# Mutating an antibody Fv against PsbQ

The target is photosystem II protein PsbQ from Nostoc: MKSIFIGYLLALTLLTACSKAAPDRLTEELQTVKSWTATSKMVADAWVRGAVPKVYAKQTLNKAQQEFQTETDNIAQIESSTAIPQSYKLALLGHIKRLAKITEQMSTAVEQENYSVVSQRLGDLSQEGQTLDSQLPQQNKP

The starting Fv, with VH and VL each numbered sequentially: VH: QVQLVQSGAEVKKPGASVKVSCKAFGYTFTSYYIHWVRQAPGQGLEWVGWIDPFIDETNYAQKFQGRVTMTRDTSISTAYMELSRLRSDDTAVYYCARHPLFLFAFDIWGQGTMVTVSS VL: DIQMTQSPSSVSASVGDRVTIACRASESILTTLNWYQQRPGKAPQLLIYAASKLHSGVPSRFSGSGSGTDFTLTINSLQPEDFATYYCQQSVSFLATFGGGTKLEIK

Modelled complex:
Amino acid sequence: MKSIFIGYLLALTLLTACSKAAPDRLTEELQTVKSWTATSKMVADAWVRGAVPKVYAKQTLNKAQQEFQTETDNIAQIESSTAIPQSYKLALLGHIKRLAKITEQMSTAVEQENYSVVSQRLGDLSQEGQTLDSQLPQQNKP
Amino acid sequence: QVQLVQSGAEVKKPGASVKVSCKAFGYTFTSYYIHWVRQAPGQGLEWVGWIDPFIDETNYAQKFQGRVTMTRDTSISTAYMELSRLRSDDTAVYYCARHPLFLFAFDIWGQGTMVTVSS
Amino acid sequence: DIQMTQSPSSVSASVGDRVTIACRASESILTTLNWYQQRPGKAPQLLIYAASKLHSGVPSRFSGSGSGTDFTLTINSLQPEDFATYYCQQSVSFLATFGGGTKLEIK
């Protein structure tokens, strides 16, 4: 009984998510990706400069990596359409998977106190983030 | 200059395997997907698969599932395609091609590697 | 999977002619269609991406049009170096599918 109701509720939730404009949902998910990219850049840069402890930097980068994985799943569930072509969605997922890998590598490098690897990954993170920004709709201005 | 340089021609017997290499020059190897496309003599282009060299993710055409393996060595900016259990109808020129994610096209191609399968 | 049908399979034309090559997808691919030129004995080269955008260095006599399922490549004022085979390719899912090719022969 419980499994049947959960399955029905999930199907209903999926239909409701489809009625919410898919471009708006995609924009919200990409805003989350952008926010975690910025956080990852900031905390790694701060750690390299000695401004934050190792444990804080490592934990923040691990959280960012987990959030990128969650966003991969969330975006994969958004229905492809004329507004969101499948090739565009697949390209976005490719970049987010790269962000997840970069933050994983940065967290490992922070644990090992390998400053040169963290600095190199900061460059990679900036490059992937700039590519993603060029594909986002312009934010509404006040 | 941006280019992809492939390994030399190969002659193989049916049942053997072949491994073709594709070395990237003049760009950041891990920032682009690498596709493999083949062309039998006098025939059209047939897609084999792709690899993302950064995360080591692959996707193969259904026709080649179980016979093709795509790998890379990021330390030497080189992608590989290995095709096993070769048949005479695998005789083709094999190309590697670079795919910028948001271009959705193959902007740079290797020169091709002729693989001949004959008894 | 998406099938790509190219027509004609070959065409003969004279220098200066206008040539049109057609490509049809089995389902809508919006504008995610590319055109490649392959000269004899050479690797393919990108001509047009996103149905109508010329790749860097491609002469303006080449143009692409279409969306959905029907696409065309047009060569205005055909030149001797345009003797080649032309392929369309869909890229909707990164699972590339090529058309059968159109061999352009110069009279």
């Amino acid at each position: 009984m419980k499994s049947i109701f959960i399955g029905y509720l999930l199907a209903l939730t999926l239909l409701t998510a489809c009625s919410k404009a898919a471009p708006d949902r995609l924009t919200e998910e990409l805003q989350t990706v952008k926010s975690w990219t910025a956080t990852s850049k900031m905390v790694a840069d701060a750690w390299v400069r000695g401004a934050v402890p190792k444990v804080y930097a490592k934990q923040t980068l691990n959280k960012a990596q987990q959030e990128f994985q969650t966003e991969t799943d969330n975006i994969a569930q958004i229905e492809s359409s004329t507004a969101i072509p499948q090739s565009y969605k697949l390209a976005l997922l490719g970049h987010i998977k790269r962000l997840a890998k970069i933050t994983e590598q940065m967290s490992t490098a922070v644990e090992q106190e390998n400053y040169s690897v963290v600095s190199q990954r900061l460059g990679d993170l900036s490059q992937e983030g700039q590519t993603l920004d060029s594909q986002l709709p312009q934010q509404n201005k006040p | 200059q941006v280019q992809l340089v492939q390994s030399g021609a190969e002659v193989k017997k049916p049942g053997a395997s072949v491994k073709v290499s594709c070395k990237a020059f003049g760009y950041t190897f891990t920032s682009y997907y690498i596709h493999w496309v083949r062309q039998a003599p006098g025939q059209g282009l047939e897609w084999v698969g792709w690899i993302d060299p950064f995360i080591d993710e692959t996707n193969y055409a259904q026709k080649f599932q179980g016979r093709v393996t795509m790998t890379r060595d990021t330390s030497i900016s080189t992608a590989y395609m290995e095709l096993s259990r070769l048949r005479s109808d695998d005789t083709a020129v094999y190309y590697c091609a670079r795919h910028p994610l948001f271009l959705f096209a193959f902007d740079i191609w290797g020169q091709g590697t002729m693989v001949t399968v004959s008894s | 999977d998406i099938q790509m049908t190219q027509s004609p399979s070959s065409v003969s034309a004279s220098v200066g002619d206008r040539v049109t090559i057609a490509c049809r997808a089995s389902e809508s691919i919006l504008t995610t269609l590319n055109w490649y030129q392959q000269r004899p004995g050479k690797a393919p080269q990108l001509l047009i991406y996103a149905a109508s955008k010329l790749h860097s260095g491609v002469p303006s006599r080449f143009s692409g049009s279409g969306s959905g399922t029907d696409f065309t490549l047009t060569i205005n004022s055909l030149q001797p170096e345009d003797f080649a085979t032309y392929y369309c390719q869909q890229s909707v899912s990164f699972l590339a599918t090529f058309g059968g090719g159109t061999k352009l022969e110069i009279k």

All structures and binding effects described here come from prediction, not from measurement.

## VH T30Y and VL S91Y

Q: VH T30, in CDR-H1, makes a backbone hydrogen bond to target R98, while VL S91, in CDR-L3, only grazes target S87. What happens when both become tyrosine?

A: Computed binding goes up, and this candidate becomes the parent. VH Y30 keeps the backbone bond and reaches target D124, resting against it and forming a hydrogen bond. VL Y91 gains a backbone hydrogen bond to target S87. The added polar contacts may explain the gain, but neither mutation can be credited separately.

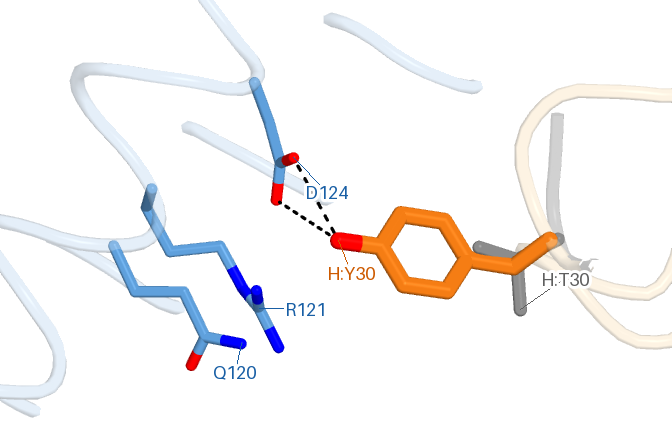
VH T30Y near target Q120, R121 and D124, with the old side chain in gray, the new one in orange and target residues in blue. Dashes in these pictures mark polar contacts in a single prediction; the description keeps to bonds found in a majority of the models.

## VH E57W

Q: VH E57, in CDR-H2, forms a salt bridge with target K97. How does tryptophan fare in its place?

A: The calculation disfavors it, so the parent stays. The pose shifts, and VH W57 lies against target L90, L93 and G94. This nonpolar contact apparently does not repay the loss of the charge pair.

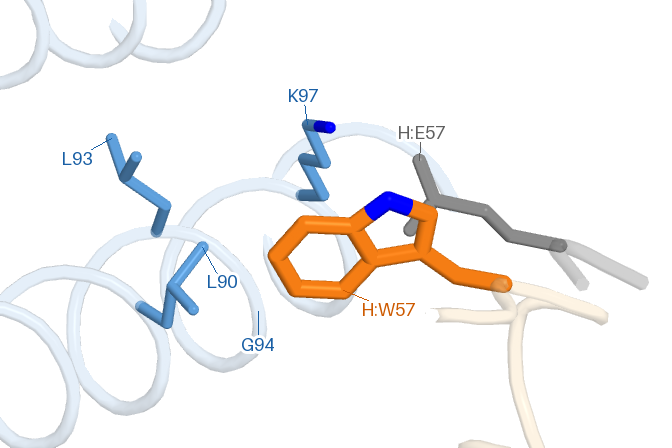
VH E57W with target L90, L93, G94 and K97.

## VH F54R

Q: VH F54, in CDR-H2, rests against target R98, K101 and I102. What does arginine do here?

A: By the model, the candidate is far less likely to bind, and it is dropped. No reliable placement on the target emerges. A plausible reason is that phenylalanine suits the isoleucine and the hydrocarbon stems of the basic residues, whereas arginine brings a positive charge close to theirs.

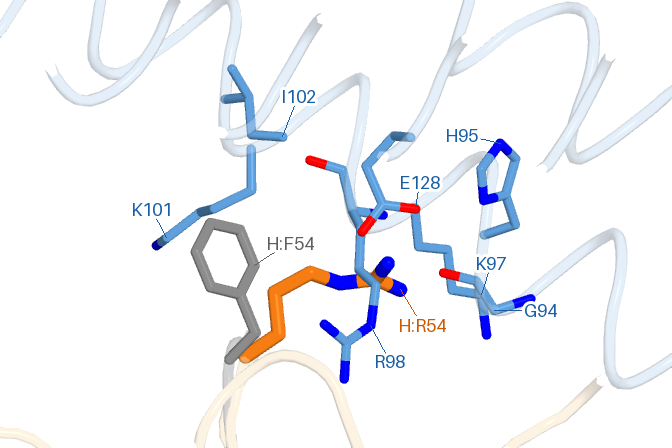
VH F54R, laid onto the parent's pose, with nearby target residues including R98, K101 and I102.

## VH Y30D and VL F94L

Q: VH Y30 contacts target D124 and makes a backbone bond to target R98. VL F94, in CDR-L3, covers target S87, L90 and A91. What follows from aspartate at the first position and leucine at the second?

A: Computed binding goes down sharply, and the parent is kept. The model cannot settle on a bound arrangement. Aspartate may be repelled by target D124, and leucine may cover the helix less well than a flat ring. Either or both could be responsible.

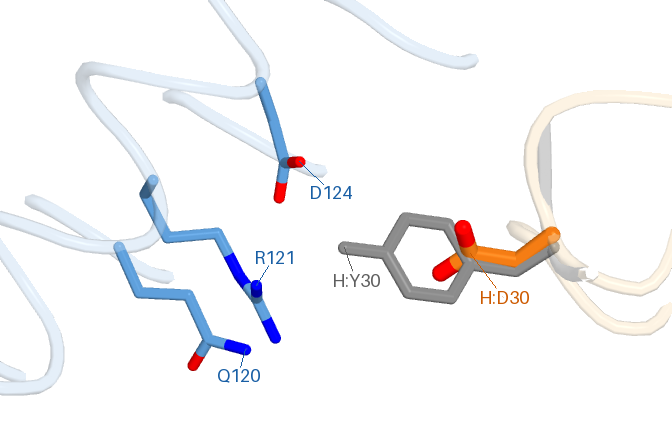
VH Y30D, laid onto the parent's pose, near target Q120, R121 and D124.

## VH D52G

Q: VH D52, in CDR-H2, forms a salt bridge with target R98. What is the effect of changing it to glycine?

A: The mutation is strongly disfavored by the calculation and is not kept. The resulting complex is too uncertain to show contacts. Since nothing else changes, the result points to the salt bridge as an important anchor, although glycine could also loosen the loop.

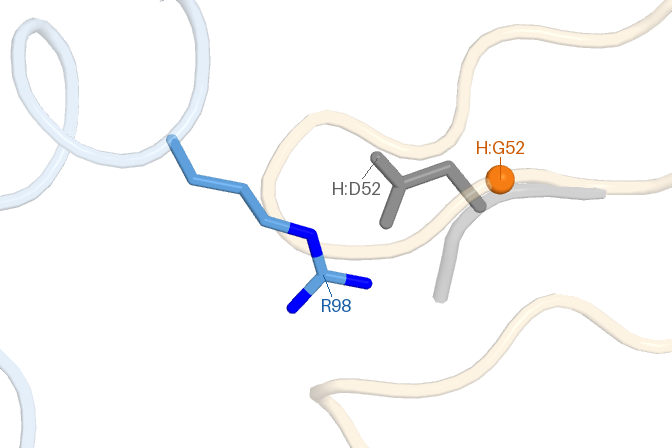
VH D52G, laid onto the parent's pose, beside target R98.

## VH F54Y and VL F94N

Q: VH F54 sits against target R98, K101 and I102, and VL F94 against target S87, L90 and A91. How does the Fv respond to tyrosine and asparagine, respectively?

A: It becomes much less likely to bind, by the model, so both phenylalanines stay. There is no trustworthy pose to inspect. Both mutations put polar groups where nonpolar rings meet the target, and burying such groups without partners may be costly. Their separate effects are unknown.

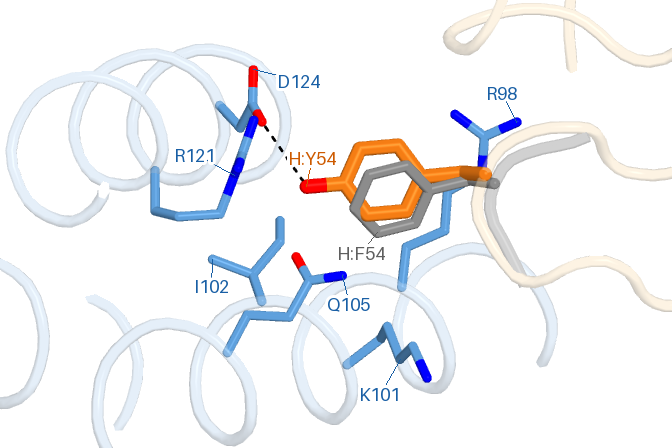
VH F54Y with surrounding target residues, including R98, K101 and I102.

## VH I55M and VH F102P

Q: VH I55, in CDR-H2, touches target K97, R98 and K101. VH F102, in CDR-H3, nestles among target Y88, A91, L92, H95, T131 and Q135. What if they become methionine and proline?

A: Computed binding falls steeply, and the parent stands. The Fv has no dependable placement. Proline probably cannot fill the space between helices that the phenylalanine occupies, though the flexible methionine may share the blame.

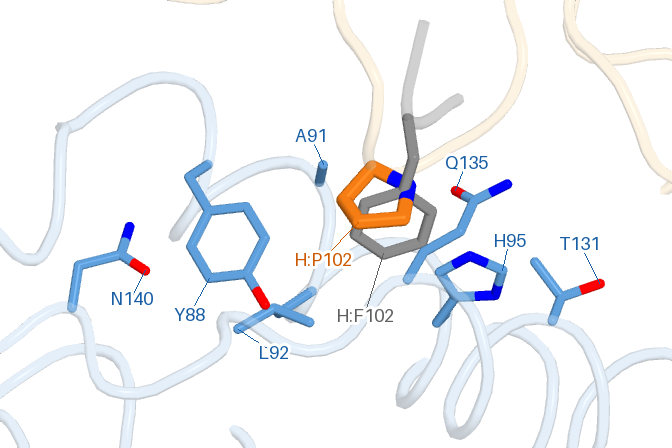
VH F102P among target residues including Y88, A91, L92, H95, T131 and Q135.

## VH Y30D and VH Y33A

Q: In CDR-H1, VH Y30 bonds to target R98 and D124, while VH Y33 lightly brushes target G94 and R98. What comes of aspartate at 30 with alanine at 33?

A: The calculation heavily disfavors the pair, which is discarded. The binding mode is left unresolved. VH Y30D is now common to two large losses, consistent with repulsion from target D124, but it has a partner mutation each time. Removing the VH Y33 ring might also deprive neighboring loops of support.

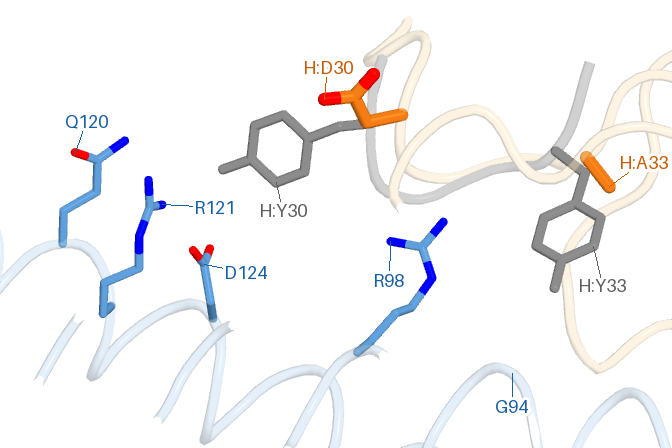
VH Y30D and VH Y33A with target G94, R98, Q120, R121 and D124.

## VH D52Q and VH L101M

Q: VH D52 pairs with target R98, and VH L101, in CDR-H3, lies on target A91 and H95. How do glutamine at 52 and methionine at 101 compare?

A: The model makes binding far less likely, and the parent is unchanged. No convincing complex forms. Glutamine can hydrogen-bond but carries no charge, so this result, like that for glycine, suggests that target R98 needs an acidic partner. The methionine's share cannot be separated out.

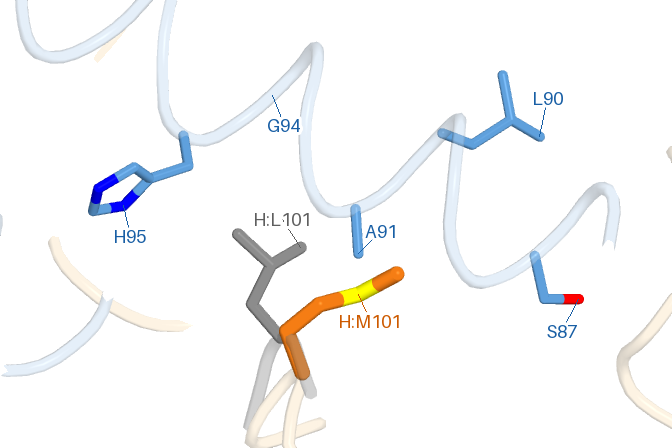
VH L101M, laid onto the parent's pose, with target S87, L90, A91, G94 and H95.

## VH F102S and VH F104S

Q: VH F102 spans the target helices bearing Y88 and T131, and its CDR-H3 neighbor VH F104 leans on target S87, Y88 and A91. What happens with serine at both?

A: Computed binding goes down by a wide margin, and neither mutation is carried forward. The pose is too doubtful to interpret. Small polar side chains likely leave this largely nonpolar patch uncovered, but the result does not show that both rings are needed.

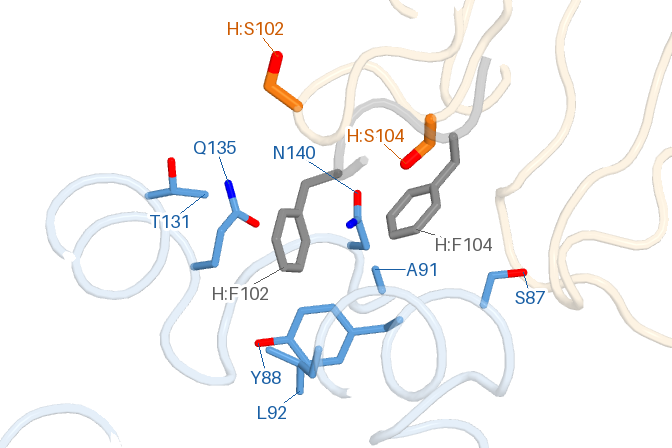
VH F102S and VH F104S, laid onto the parent's pose, with target residues including S87, Y88, A91 and T131.

## VH Y32E and VH L101F

Q: VH Y32, in CDR-H1, makes only marginal contact with target R98, and VH L101 touches target A91 and H95. What do glutamate at 32 and phenylalanine at 101 bring?

A: This candidate is strongly disfavored by the calculation and set aside. VH E32 still only skims target R98, forming no salt bridge, while VH F101 spreads over target A91, G94, H95 and R98. These contacts do not explain the loss. The larger ring might crowd the helix, or the tyrosine might be needed for loop shape.

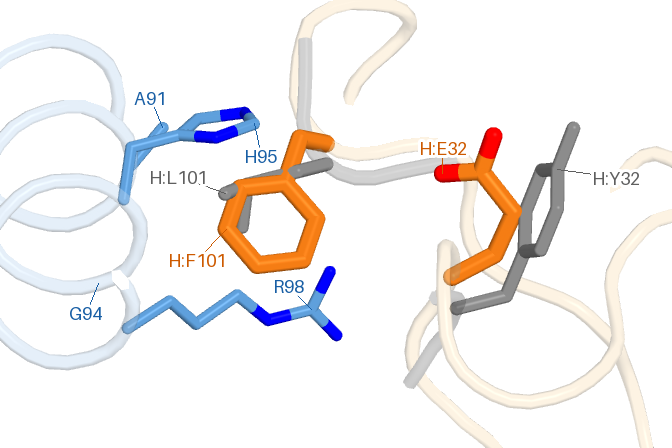
VH L101F and VH Y32E with target A91, G94, H95 and R98.

## VH Y30T and VH F104P

Q: VH Y30 engages target R98 and D124, and VH F104 rests on target S87, Y88 and A91. What results from restoring threonine at 30 and placing proline at 104?

A: The candidate is more likely to bind, by the model, and becomes the parent. VH T30 keeps the backbone bond to target R98 but gives up target D124. VH P104 just grazes target S87, against which VL Y91 now packs.

The contacts lost at the mutated sites offer no explanation for a gain. Proline may hold CDR-H3 in a suitable shape, though its effect is not isolated. In this combination, neither old ring appears essential.

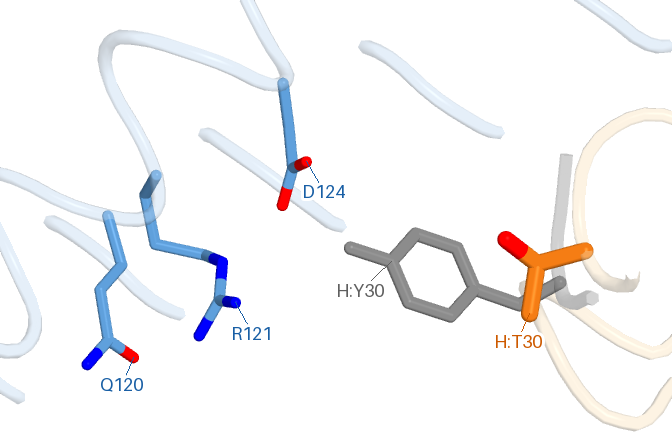
VH Y30T near target Q120, R121 and D124.

## VL Y91T

Q: In this parent, VL Y91 presses against target S87. What does threonine do there?

A: Computed binding goes up, making this candidate the parent. VL T91 has only faint contact with target S87, but VH P104 now settles against that serine. The smaller side chain may leave room for CDR-H3 to sit closer.

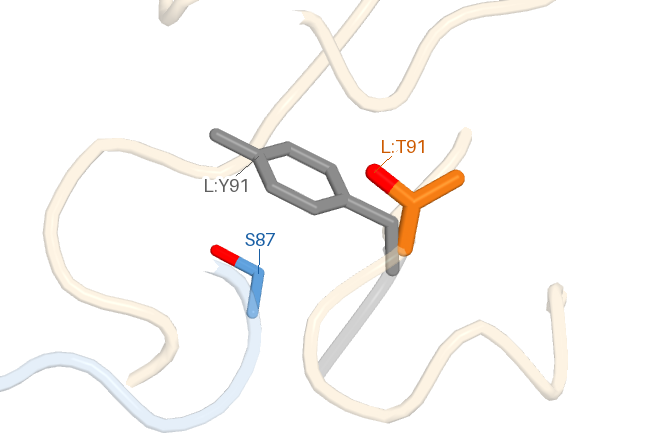
VL Y91T beside target S87.

## VH I55F and VL S93P

Q: VH I55 lies along target K97, R98 and K101, while VL S93, in CDR-L3, scarcely reaches target Q86 and L90. How do phenylalanine at the first and proline at the second fare?

A: The calculation disfavors them strongly, and the parent is retained. The model finds no secure fit. The ring may be too bulky for the isoleucine's place, or proline may distort the loop beside VL V92, whose backbone bonds to that of target S87.

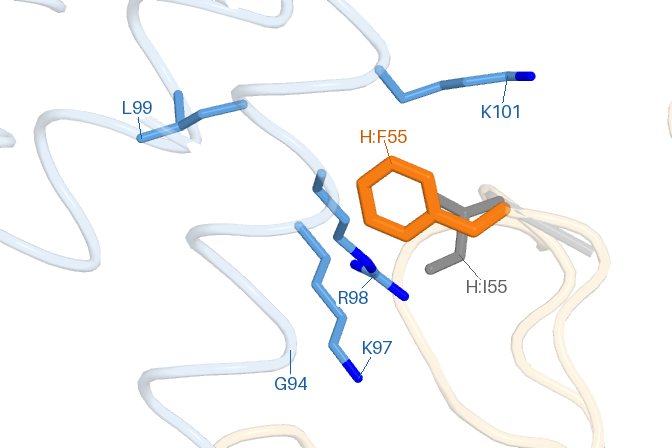
VH I55F, laid onto the parent's pose, with target G94, K97, R98, L99 and K101.

## The design with VH F104P and VL S91T

The best design carries VH F104P and VL S91T, with VH 30 back at its original threonine. Its computed binding is far above that of the start, and its interface is predicted with confidence.

Its sequence is: VH: QVQLVQSGAEVKKPGASVKVSCKAFGYTFTSYYIHWVRQAPGQGLEWVGWIDPFIDETNYAQKFQGRVTMTRDTSISTAYMELSRLRSDDTAVYYCARHPLFLPAFDIWGQGTMVTVSS VL: DIQMTQSPSSVSASVGDRVTIACRASESILTTLNWYQQRPGKAPQLLIYAASKLHSGVPSRFSGSGSGTDFTLTINSLQPEDFATYYCQQTVSFLATFGGGTKLEIK

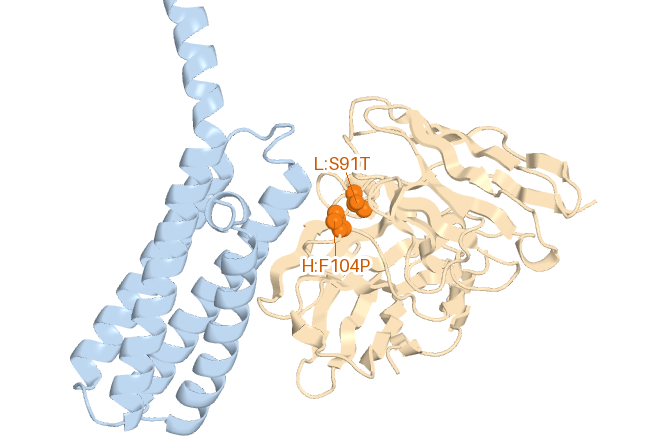
The whole final complex, with the target in pale blue, the binder in pale orange and the side chains of VH F104P and VL S91T as orange spheres.

## What this target wants from a binder

The predictions favor acidic partners for the target's basic helical face: VH D52 for target R98 and VH E57 for target K97. Beside them, nonpolar VH F54 and I55 cover the stretch around target R98 and K101, while VH T30 and S31 make backbone hydrogen bonds to target R98.

Elsewhere, the model favors hydrophobic side chains: VH L101 on target A91, G94 and H95, the VH F102 ring between helices, VL F94 on target S87, L90 and A91, and VL L30 on target P85. Around target S87, it prefers compact VH P104 and VL T91, alongside the backbone bond from VL V92.

The calculations argue against removing either salt bridge or putting a positive charge at VH 54. Less certainly, because the mutations come in pairs, they disfavor aspartate at VH 30, losing the rings at VH 102 or VL 94, and adding rings at VH 55 or 101. Broader contact alone does not reliably raise predicted binding.